Side-chain substitutions in a helical minibinder against a chemotaxis protein

The starting design was a 70-residue minibinder whose two helices, joined by a loop, lay along a largely helical segment of a methyl-accepting chemotaxis protein from Enterobacteriaceae. All structures and effects on binding described here were computed, and none was measured.

Target: KIADIISVIDGIAFQTNILALNAAVEAARAGEQGRGFAVVAGEVRNLAQRSAQAAREIKTLIEDSVGKVDVGSTLVESAGETMAEIVRA

Starting binder: DLVDKIKDAYERVKDIIKEIKKAIKEVKDSKEISPKQKKIFIKLLKKLAEILKKFAKEIKKLIKEFEKNN

A model of the two together, with the target as the first chain:
Amino acid sequence: KIADIISVIDGIAFQTNILALNAAVEAARAGEQGRGFAVVAGEVRNLAQRSAQAAREIKTLIEDSVGKVDVGSTLVESAGETMAEIVRA
Amino acid sequence: DLVDKIKDAYERVKDIIKEIKKAIKEVKDSKEISPKQKKIFIKLLKKLAEILKKFAKEIKKLIKEFEKNN
């Protein structure tokens, strides 16, 4: 079922971003210690950032393919229209 | 067109997994990283590779579903 697969992929993309952020933070801390860790720490950071980027790209592609339903954005636009009506009243 | 874009992203994820495995080996062999930091980097990189492998499997399932429904 496509909807179930998309839901799992979305969860994995979120977890990937969190882990990639953690890896990037640890890499930055290693470089800060000034022990010549910069090259390897930079490579770890680069891979983490590229992984997060790939996860975001796939999530975006999936969101475009499934449709444009964004309940939050729809509600915001509806609230704006309601506010305009109140102002006229 | 969409399926082709998803297939391209799938291959990119597979390539990143290969690069992570190489990076784990480089971290293990590095003389510039303390043993404590090696543990941290390797643990995070292994977890990242594991999650990306699951990601790739789910993307492959999605590609198969789209191809069936074309």

The binder's first helix ran past target L61, I58 and L47, and its loop reached target F37. The second helix returned along a mostly nonpolar strip through target V44, L19, I12 and I2. Each variant was made from, and compared with, the best design so far, called the baseline.

The first variant combined Q37E, L52D and K54Q, all in the second helix, and was expected to help binding. E37 stayed against target F37 but left target A30, while Q54 settled against target I12. L52 had only grazed the target, whereas D52 formed a hydrogen bond with target S51. A carboxylate is a natural partner for a serine hydroxyl, although no one substitution could be credited. All three entered the baseline.

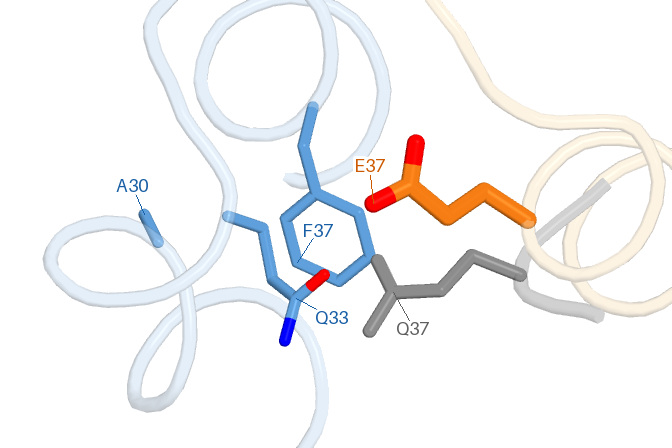
Q37E beside target A30, Q33 and F37, with the old side chain gray, the new one orange and target residues blue. Dashes in these pictures mark polar contacts in a single prediction; a bond that most other predictions lack is treated as absent in the text.

E58R, farther along the second helix, was expected to hurt badly. The glutamate had rested against target V8 and I9, and with arginine the binder could no longer be placed reliably. Reversed charge or added length might have been responsible. E58 was kept.

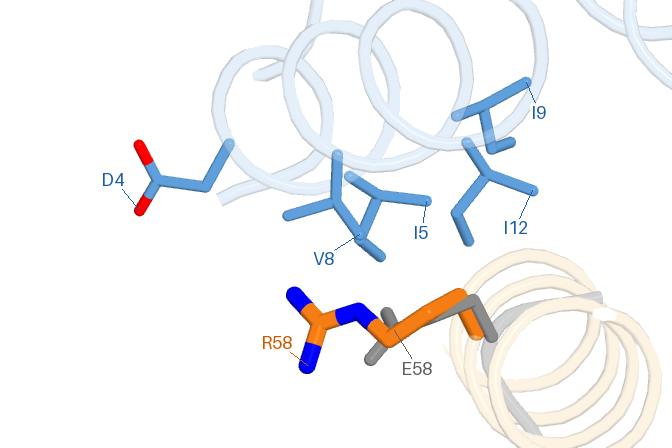
E58R with target D4, I5, V8, I9 and I12.

Next came L2I and I51L, which together were expected to help. Near the start of the first helix, binder I2 kept its contact with target L61 but drew back from target I62 and S65. L51 held on to target Q15 and L19 while loosening from I12. Both substitutions changed only the branching of a nonpolar side chain, and the contacts did not explain the gain. The pair was carried forward.

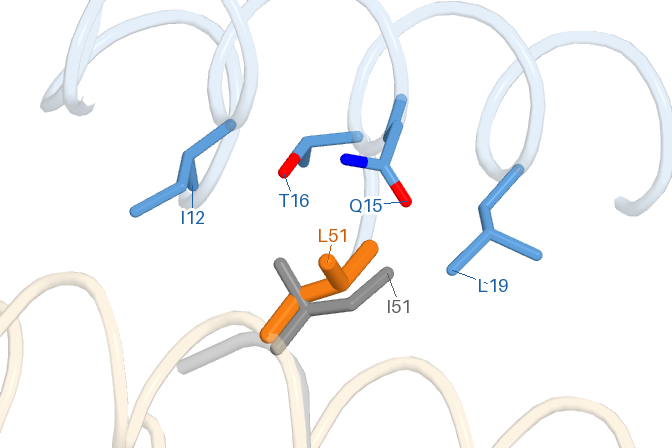
I51L with target I12, Q15, T16 and L19.

Pairing I40G with E58Y in the second helix was expected to hurt severely. I40 had leaned on target E26, and glycine made no lasting contact. Y58 still met target V8 and I9 and also reached I5, but binder F66 lost target I62. Glycine tends to destabilize helices, so either substitution could have been at fault. Neither was retained.

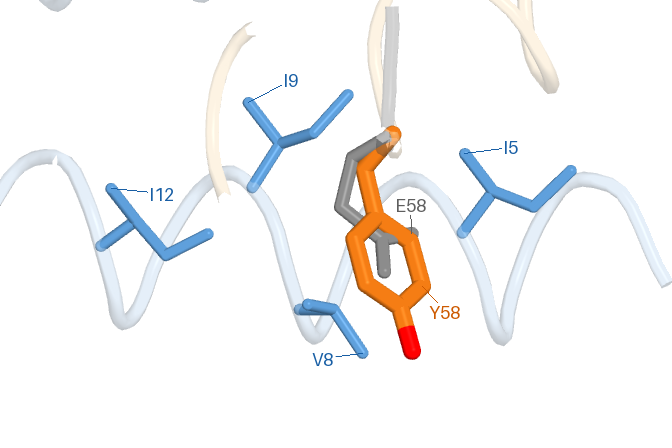
E58Y with target I5, V8, I9 and I12.

L51A was expected to hurt. Leucine had lain against target Q15 and L19, whereas alanine only brushed I12, Q15 and T16. A methyl group was probably too small to cover this patch, and the baseline kept its leucine.

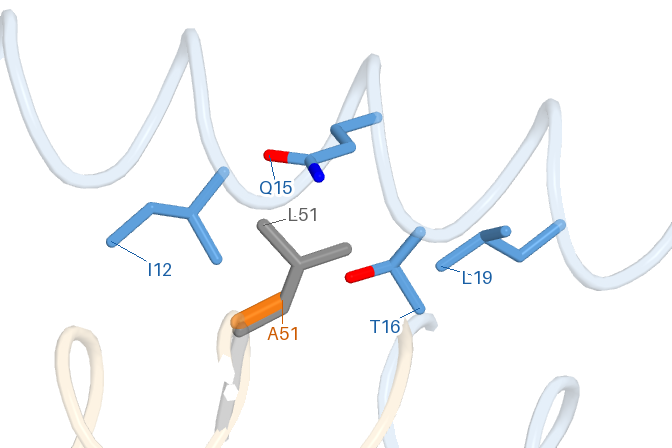
L51A with target I12, Q15, T16 and L19.

A variant carrying E37H, L51D and L62K was expected to hurt greatly, and it had no dependable placement on the target. In the baseline, E37 met target F37, L51 met target Q15 and L19, and L62 sat among target I5, I9 and I62. Burying charges where the two leucines had been was a plausible cause, though the histidine could also have contributed. The variant was discarded.

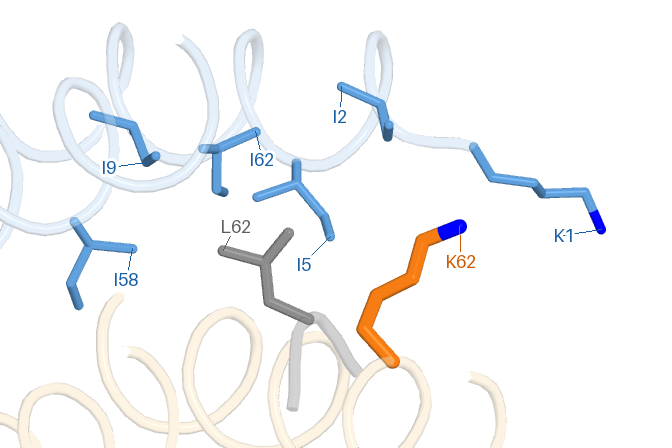
L62K with target K1, I2, I5, I9, I58 and I62.

For E26D, L44I and E58D together, the expectation was that they would hurt considerably. D26, in the first helix, no longer brought its negative charge close to target E43, and I44 touched the target as lightly as leucine had. The shorter D58 only skimmed target V8 and I9, while binder K61 lost target I5 and binder F66 lost target I2 and I62. This end of the interface appeared to have loosened, outweighing any relief from repulsion. The baseline stood.

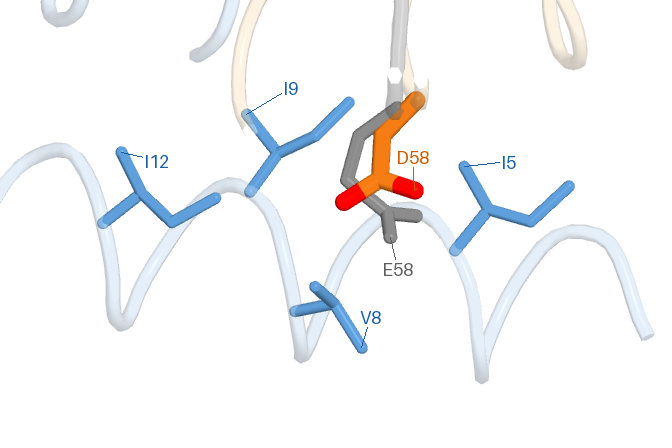
E58D with target I5, V8, I9 and I12.

F41L, early in the second helix, was expected to help. Leucine preserved the contacts with target F37, V40 and A41 and gave up V44. Binder I40 now reached target F37, and L51 shifted from target L19 to T16. The smaller side chain may have let the helix seat more comfortably than an aromatic ring allowed. L41 joined the baseline.

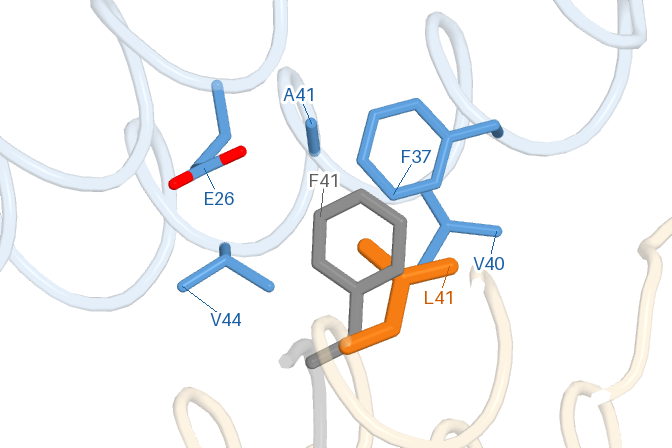
F41L with target E26, F37, V40, A41 and V44.

The combination of I6L, E58A and L62K was expected to hurt badly, and the binder's position became uncertain. Binder I6, in the first helix, had been only marginally involved, but E58 had covered target V8 and I9, and L62 had met target I2, I5 and I62. Trimming one side chain and charging the other probably spoiled the fit to this hydrophobic patch. None of the three was adopted.

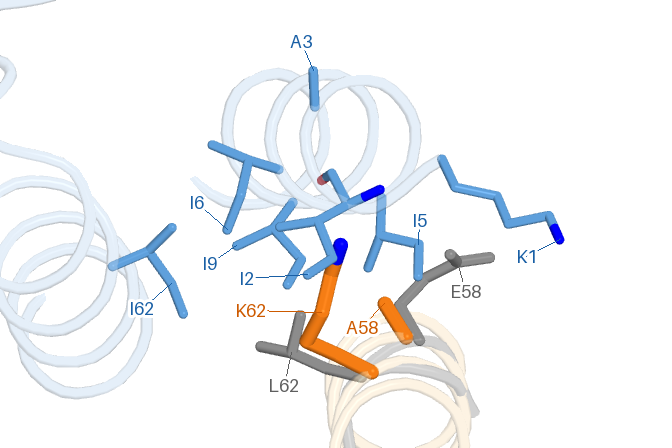
L62K and E58A, with the variant laid onto the earlier design's pose, near target K1, I2, A3, I5, I6, I9 and I62.

R12Y, I33V and L41Y were together expected to hurt a great deal. In the first helix, R12 lost its salt bridge to target E57, although tyrosine hydrogen-bonded to target R50 and touched A54. In the loop, V33 withdrew from target G36. Y41 had the same partners as leucine, but L51 lost target T16. The broken ion pair or the return of a ring at position 41 could have been costly, and the variant was set aside.

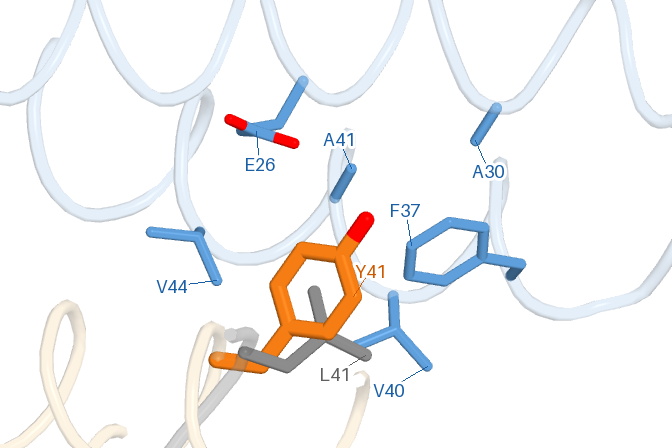
L41Y with target E26, A30, F37, V40, A41 and V44.

With E58F and E65M, the change was expected to hurt heavily. F58 retained target V8 and I9 and added A79, while M65, near the binder's end, left target K1 and I2 for V71 and L75. Binder F55 lost target I9, and K61 lost target I5. The added nonpolar surface seemed to favor a different arrangement at the expense of existing contacts. Both glutamates remained.

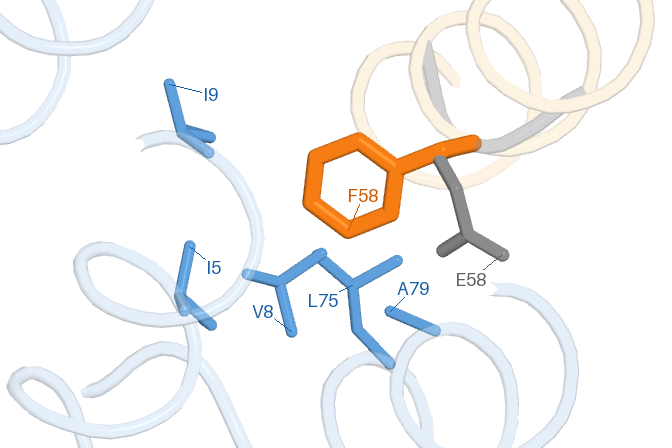
E58F, with the old binder laid onto the new pose, near target I5, V8, I9, L75 and A79.

E37L alone was expected to hurt sharply. Glutamate had touched target Q33 and F37, and leucine kept only F37. A polar tip may suit this edge of the interface, but the small change in contacts did not account for so large an effect. E37 stayed.

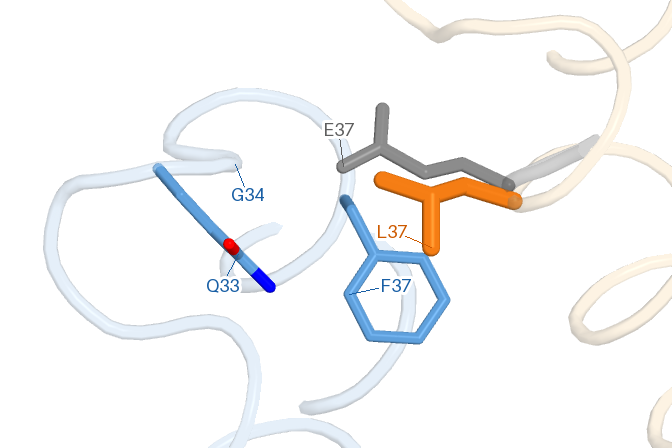
E37L with target Q33, G34 and F37.

L45V and L62T, both in the second helix, were expected to hurt substantially. Valine hardly reached target V44, which leucine had covered, and threonine kept target I62 but lost I2 and I5. Both replacements are shorter and beta-branched, so they probably left gaps and suited the helix less well. The leucines were retained.

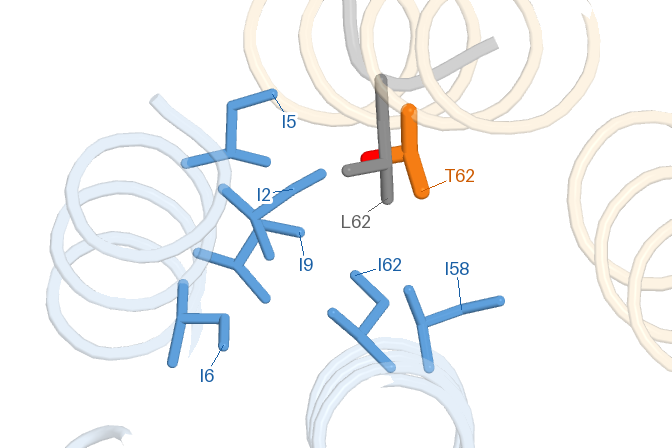
L62T with target I2, I5, I6, I9, I58 and I62.

The variant with I33S, L51T and D52S was expected to hurt by a wide margin. S33 lost target G36, T51 only grazed target Q15 and T16, and S52 no longer hydrogen-bonded to target S51. All three smaller side chains seemed to fall short of their former partners, though their shares of the loss were unknown. The baseline was unchanged.

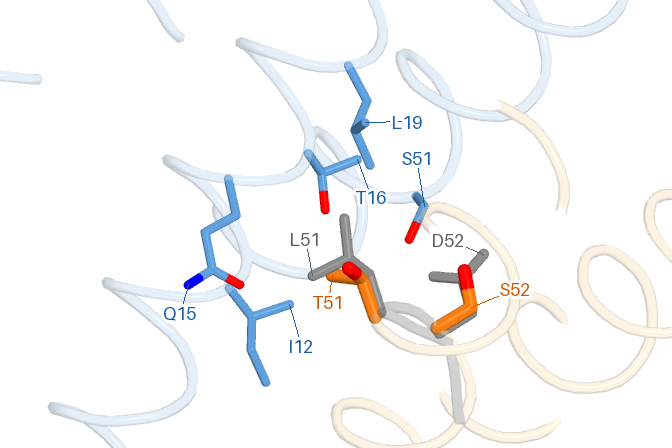
L51T and D52S with target I12, Q15, T16, L19 and S51.

A9I, A23L and L44M were expected to help. In the first helix, binder I9 extended the alanine's contact with target I58 to A54 and E57, and L23 reached target V40 and E43. In the second, L44 had rested on target A23, whereas the flexible methionine spread across target L19, N22, A23, E26 and V44. Larger nonpolar side chains apparently filled spare room, and the three passed into the baseline as a group.

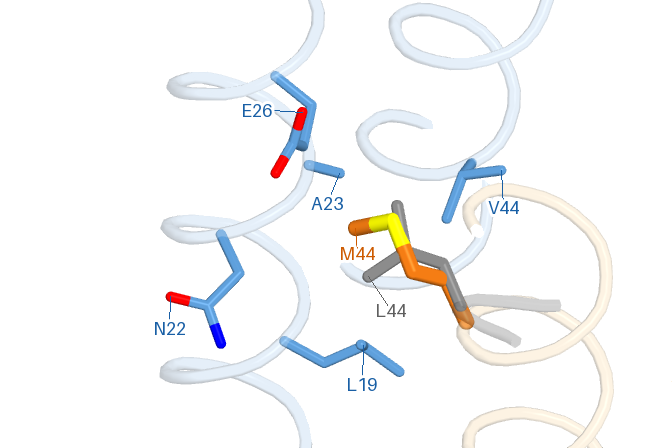
L44M with target L19, N22, A23, E26 and V44.

I2Y was expected to make little difference. Isoleucine had been only loosely in touch with the target, while tyrosine lay against target L61, D64 and S65 and hydrogen-bonded to D64 and K68. Such bonds at an exposed edge may do little more than replace bonds to water. Binder I2 was kept.

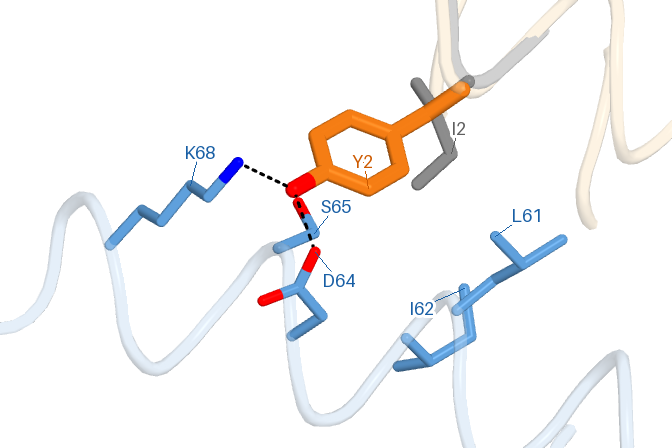
I2Y with target L61, I62, D64, S65 and K68.

The best design overall carried L2I, A9I, A23L, Q37E, F41L, L44M, I51L, L52D and K54Q. Its interface was modelled with confidence, and it was predicted to bind far better than the starting design.

Final binder: DIVDKIKDIYERVKDIIKEIKKLIKEVKDSKEISPKEKKILIKMLKKLAELDKQFAKEIKKLIKEFEKNN

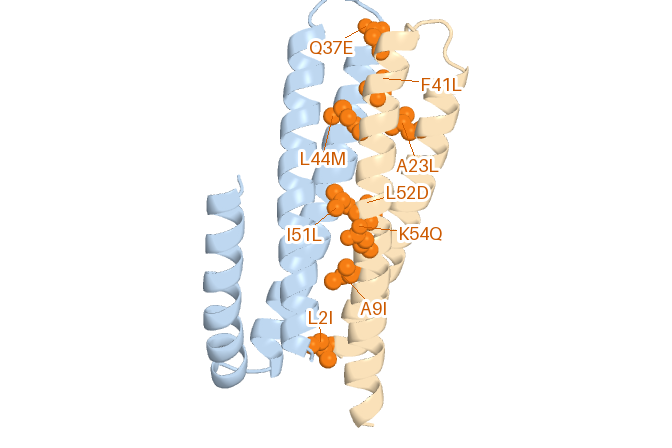
The final complex, with the target pale blue, the binder pale orange and side chains that differ from the start shown as orange spheres.

The predictions favored a continuous nonpolar face with well-matched side-chain sizes. On the binder, this meant leucine over phenylalanine at 41 against target F37, V40 and A41, leucine over alanine at 51 against target I12 and Q15, and L62 among target I2, I5 and I62. L45, L48, F55 and F66 completed the strip, although none was tested alone. Larger nonpolar residues at 9, 23 and 44 were favored together.

Among the binder's polar residues, the predictions favored keeping glutamate at 37, beside target F37, and at 58, beside target V8 and I9. Every variant that replaced either glutamate fared far worse. The best design also paired D52 with target S51, R12 with target E57 and E19 with target R50. On this evidence, a binder should avoid small or charged replacements along the nonpolar strip, and extra contacts at its margins should not be assumed to improve predicted binding.